Engineer: The target is the kinetochore protein Spc24, from a plant in the Caryophyllales.

Its sequence: MVDNSPQIDINQLLSYCDDLVGVLRDKRDFNLLTQCVQQSKSIQSSSDSDFNTTQIAISVIVDKINELDHQRLSLEEQSQRLKKLEDEHEKEQRKLSFYASVTKIIPDLENPSKISGHIIDRDKKAVEKFEFDPLQEDAFDICNKTWKMINL

The starting minibinder: MTVAELIKAYLNNPELHDEAVKAMRKVMSKMFKEAQKVVKKGGLDDEEVKEIVKFLAEESVDLLEEPFEDDDDDEESEVGKIFEEFFLKIFKN

Where does it sit?

Analyst: Across a largely hydrophobic surface formed by the target's helices around Phe98 and Trp147 and the strands and loops near Ile115. Every structure and binding outcome here is computed, not measured.

Engineer: Is putting phenylalanine in place of the binder's Val53, and aspartate in place of Phe87, expected to enhance or reduce affinity?

Analyst: Expected to reduce it greatly. Val53 rests against the target's Phe140 and Cys143, and Phe87 against its Thr103 and Ile150. The variant cannot be placed reliably; crowding or a buried charge could be responsible.

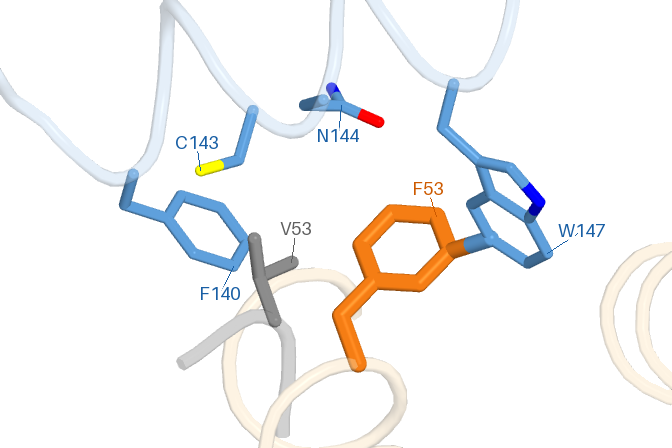
Phenylalanine (orange) in place of Val53 (gray), with target residues Phe140, Cys143 and Trp147 in blue. Here and below, any dashes link polar atoms that lie close in one sampled model; the text counts only contacts that most of the models share.

Engineer: Say we put threonine in place of Ile7 and methionine in place of Phe86. Gain, loss or no change?

Analyst: A predicted loss. Ile7 covers the target's Phe98, while Phe86 nestles among its Ile105, Pro107, Ile115 and Phe130. The new arrangement is uncertain, but polar threonine and flexible methionine may fit these greasy surfaces less well.

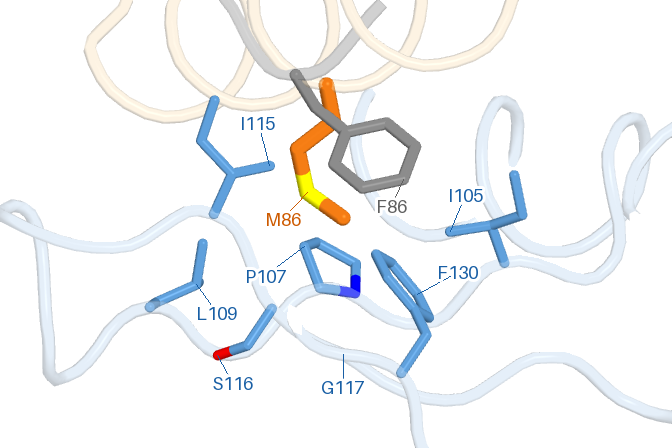
Methionine in place of Phe86, near target Ile105, Pro107, Ile115 and Phe130.

Engineer: Do glycine in place of Tyr10 and valine in place of Ile90 undermine the working design?

Analyst: Yes, severely, in the prediction. Tyr10 hydrogen-bonds to the backbone of target Arg94, and Ile90 touches target Ile115, Ala139, Ile142 and Cys143. No dependable complex emerges. Both mutations remove bulk, and glycine may loosen the first helix.

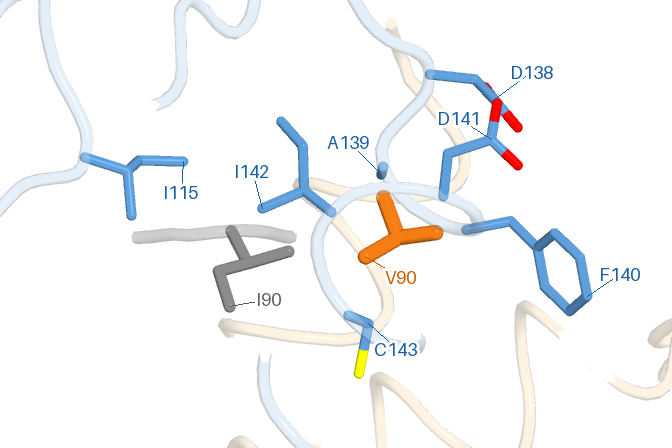
Valine in place of Ile90, overlaid on the earlier design's pose, near target Ile115, Ala139 and Ile142.

Engineer: Are threonine in place of Gly80 and arginine in place of Lys89 bad news?

Analyst: No, predicted binding rises. Gly80 only grazes the target's Tyr99, whereas threonine hydrogen-bonds to it. Arginine, like lysine, bonds to the target's backbone at Asn111 and Lys114, but trades the Pro112 bond for one to Leu109, which it also leans against. Either mutation could be helping, and both enter the working design.

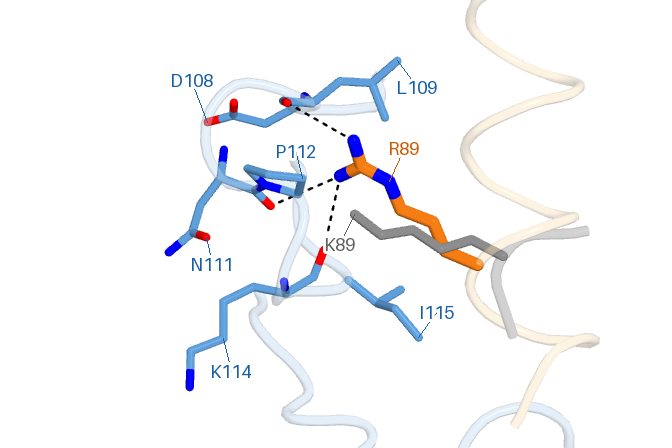
Arginine in place of Lys89, beside target Leu109, Asn111, Pro112 and Lys114.

Engineer: Would a variant with tyrosine in place of Met24 and leucine in place of Ile90 beat that?

Analyst: Probably not; it is predicted to fall short. Position 24 keeps the target's Val102 but loses Phe98, and position 90 keeps its Ile115 but loses Ile142. Side-chain shape seems to matter alongside hydrophobicity.

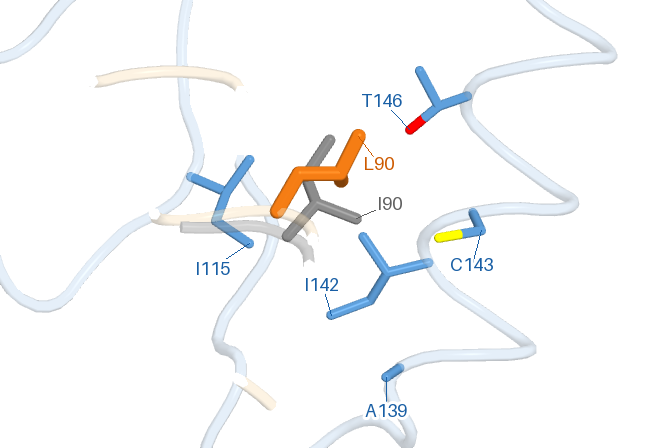
Leucine in place of Ile90, near target Ile115 and Ile142.

Engineer: Do tyrosine in place of Phe32 and phenylalanine in place of Glu65 make a weaker binder?

Analyst: Stronger, in fact, by prediction. Tyr32 retains the target's Trp147 while losing Leu152. Glu65 hardly reaches target Tyr99, but phenylalanine lies against it, as Thr80 now does. Covering that ring plausibly helps, though neither mutation is isolated. Both carry forward.

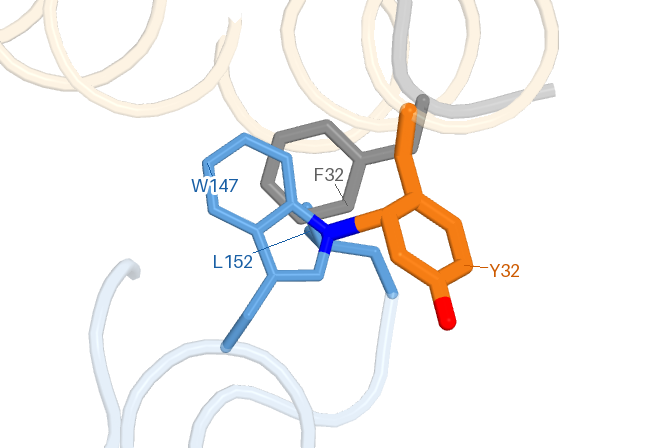
Tyrosine in place of Phe32, with target Trp147 and Leu152.

Engineer: Should glutamine in place of Ser29 and tyrosine in place of Phe86 enhance or reduce affinity?

Analyst: They are expected to reduce it sharply. Glutamine forfeits serine's hydrogen bond to the backbone of target Leu152. Tyrosine keeps phenylalanine's neighbors and adds target Leu109, but its hydroxyl may suit this nonpolar pocket poorly. Arg89 also loses its hold on target Leu109 and Asn111.

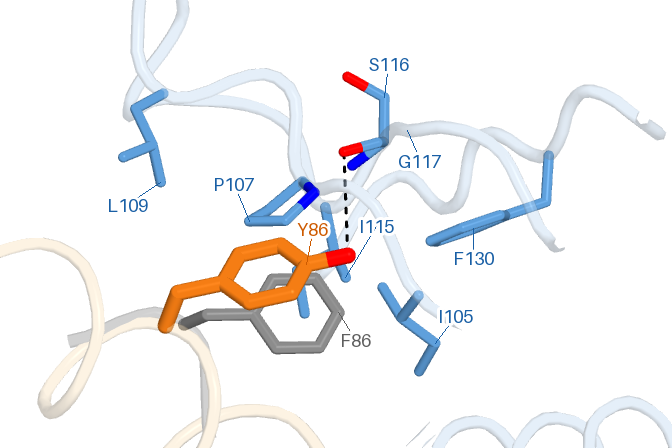
Tyrosine in place of Phe86, among target Ile105, Leu109, Ile115 and Phe130.

Engineer: Say we put glutamate in place of Lys50 and alanine in place of Val53. Gain or loss?

Analyst: No real change is predicted. Both positions still touch the target's Phe140, and bringing glutamate near its like-charged Asp138 appears tolerable. The working design stays.

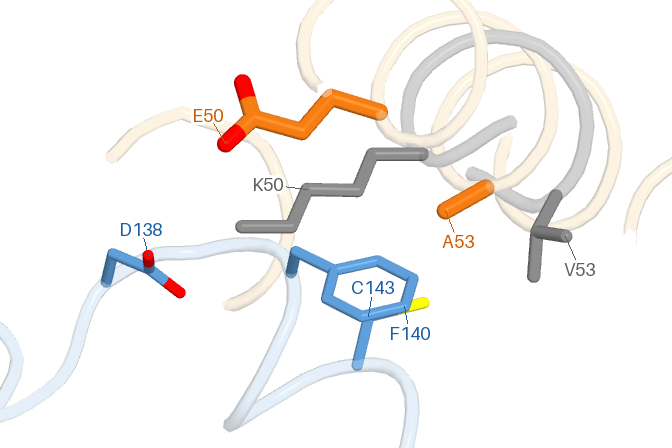
Glutamate in place of Lys50 and alanine in place of Val53, near target Asp138 and Phe140.

Engineer: Do methionine in place of Phe83 and phenylalanine in place of Ile90 undermine anything?

Analyst: Yes, modelled binding drops steeply. Methionine preserves contact with target Leu96, Tyr99 and Pro107. Phe90 leaves target Ile142 and Cys143 for Ile105, Phe130 and Phe132, while Val79 loses its grip on target Lys95 and Tyr99. The larger ring may shift the binder's fourth helix.

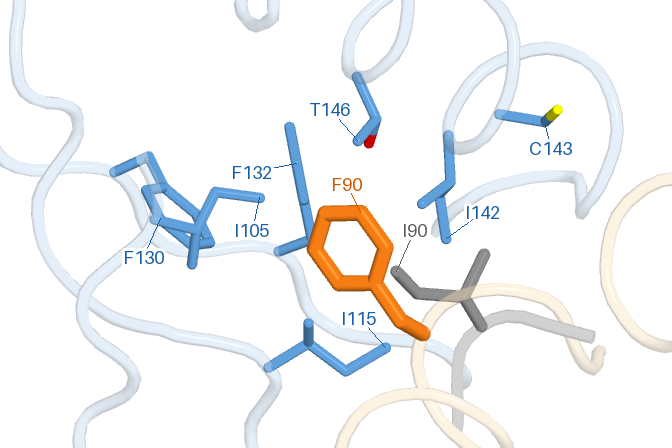
Phenylalanine in place of Ile90, among target Ile105, Phe130, Phe132 and Ile142.

Engineer: Are leucine in place of Met28 and serine in place of Arg89 bad news?

Analyst: Yes, predicted binding suffers heavily. Leucine still meets the target's Leu152. Serine, however, loses arginine's bonds to the target loop and only brushes Ile115, probably because it is too short. Val79 again loses contacts.

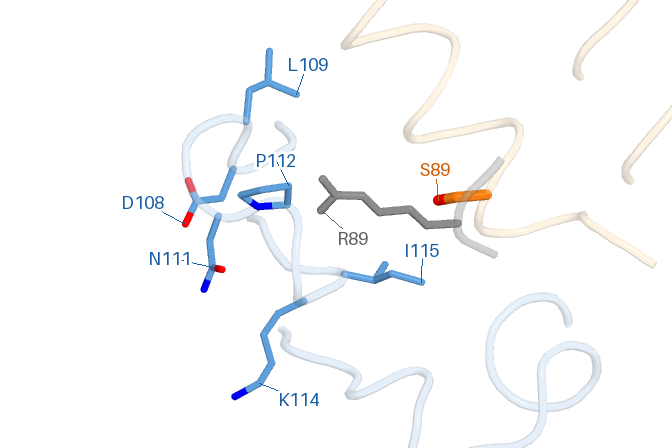
Serine in place of Arg89, near target Asn111, Lys114 and Ile115.

Engineer: Would phenylalanine in place of Ala57, with lysine in place of Ser77, beat the working design?

Analyst: Probably not; they come out even in the prediction. Phenylalanine extends alanine's contact with target Trp147 to Cys143, Thr146 and Ile150. Lysine loses serine's hydrogen bond to target Glu92, and His17 loses one to target Ser101, so the effects may cancel.

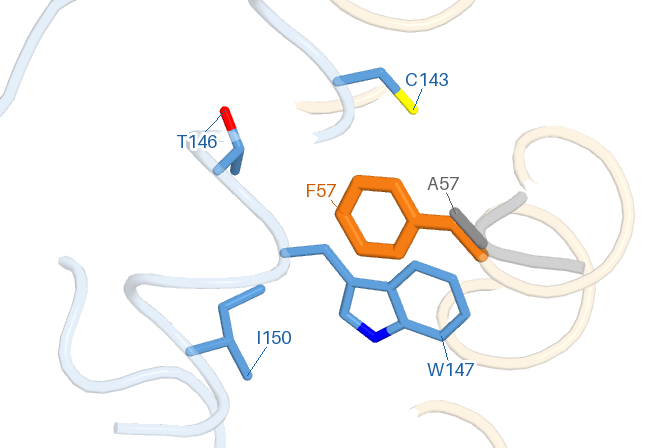
Phenylalanine in place of Ala57, near target Cys143, Thr146, Trp147 and Ile150.

Engineer: Do methionine in place of Phe65 and tryptophan in place of Glu78 weaken binding?

Analyst: It is predicted to be equivalent. Methionine still covers the target's Tyr99, so an aromatic seems optional there. Position 78, previously a marginal contact, bonds to target Glu92 through its own backbone, while a few contacts elsewhere lapse. Neither mutation is kept.

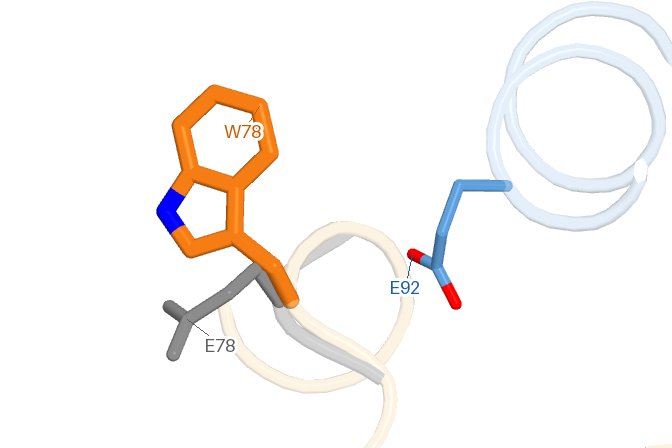
Tryptophan in place of Glu78, beside target Glu92.

Engineer: Are tyrosine in place of Val21 and tyrosine in place of Arg89 expected to enhance or reduce affinity?

Analyst: Expected to reduce it greatly. Val21 fits against target Phe98, Ser101 and Val102, where a ring may be too bulky, and tyrosine is unlikely to reproduce arginine's loop bonds. With no trustworthy placement, both explanations are tentative.

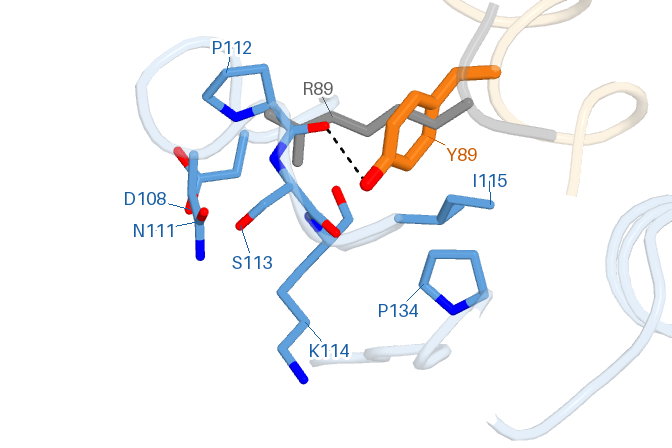
Tyrosine in place of Arg89, near target Asn111, Pro112 and Lys114.

Engineer: Say we put glutamate in place of Val79 and valine in place of Phe83. Which way does binding go?

Analyst: Toward a predicted loss. Both positions retain only the target's Leu96, and they and Thr80 all lose its Tyr99. A new salt bridge from Asp71 to target Lys95 apparently cannot compensate.

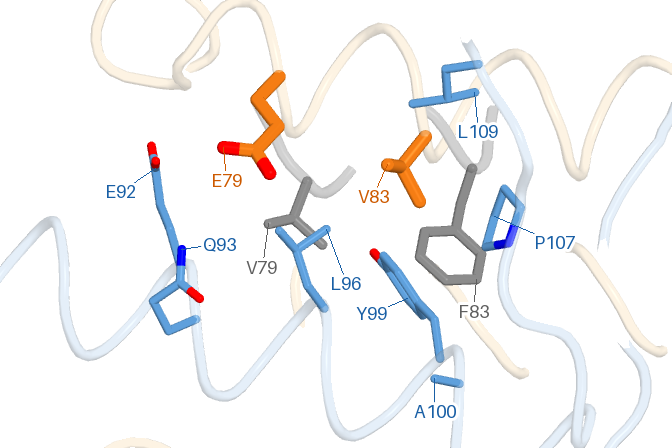
Glutamate in place of Val79 and valine in place of Phe83, near target Leu96 and Tyr99.

Engineer: Do leucine in place of Phe65 and proline in place of Arg89 undermine the working design?

Analyst: Yes, in the prediction. Leucine maintains contact with target Tyr99, but proline makes no lasting contact, abandons arginine's loop bonds and may distort the binder's helix.

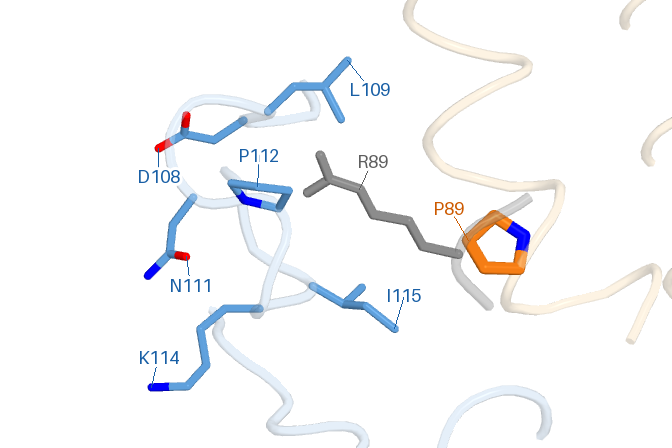
Proline in place of Arg89, near target Leu109, Asn111 and Lys114.

Engineer: Which design is best overall?

Analyst: The one carrying Tyr32, Phe65, Thr80 and Arg89. Its interface is confidently modelled, and it is predicted to bind far better than the start.

Its sequence: MTVAELIKAYLNNPELHDEAVKAMRKVMSKMYKEAQKVVKKGGLDDEEVKEIVKFLAEESVDLLFEPFEDDDDDEESEVTKIFEEFFLRIFKN

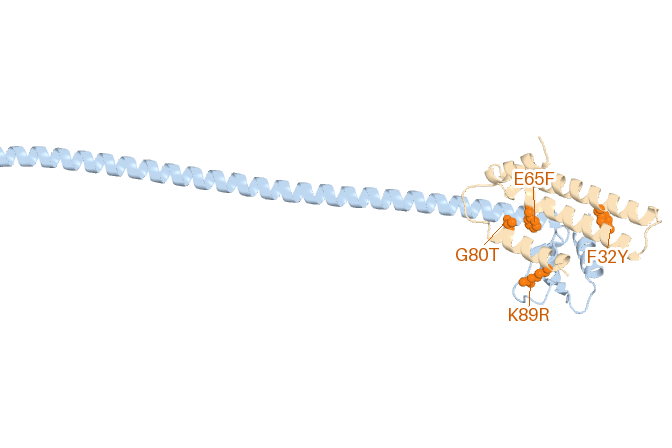
The final complex, with the target pale blue, the binder pale orange and the side chains that differ from the start as orange spheres.

Engineer: What does this target want from a binder?

Analyst: Mutations come in pairs, so single-position preferences are inferences. The predictions favor covering target Tyr99 with a hydrophobic residue at binder position 65, Val79, Phe83 and a hydrogen-bonding Thr80. They favor Ile7, Val21 and Met24 over target Phe98, an aromatic at 32 beside target Trp147, and Phe86 and Ile90 around target Ile115. Hydrogen bonds to the target's backbone appear valuable, from Tyr10, Ser29 and a long, basic side chain at 89.

They disfavor shortening that side chain, reshaping Ile90, adding bulk at 21, and introducing polarity or charge at 79, 86 or 87. Positions 50, 57, 77 and 78 look more forgiving.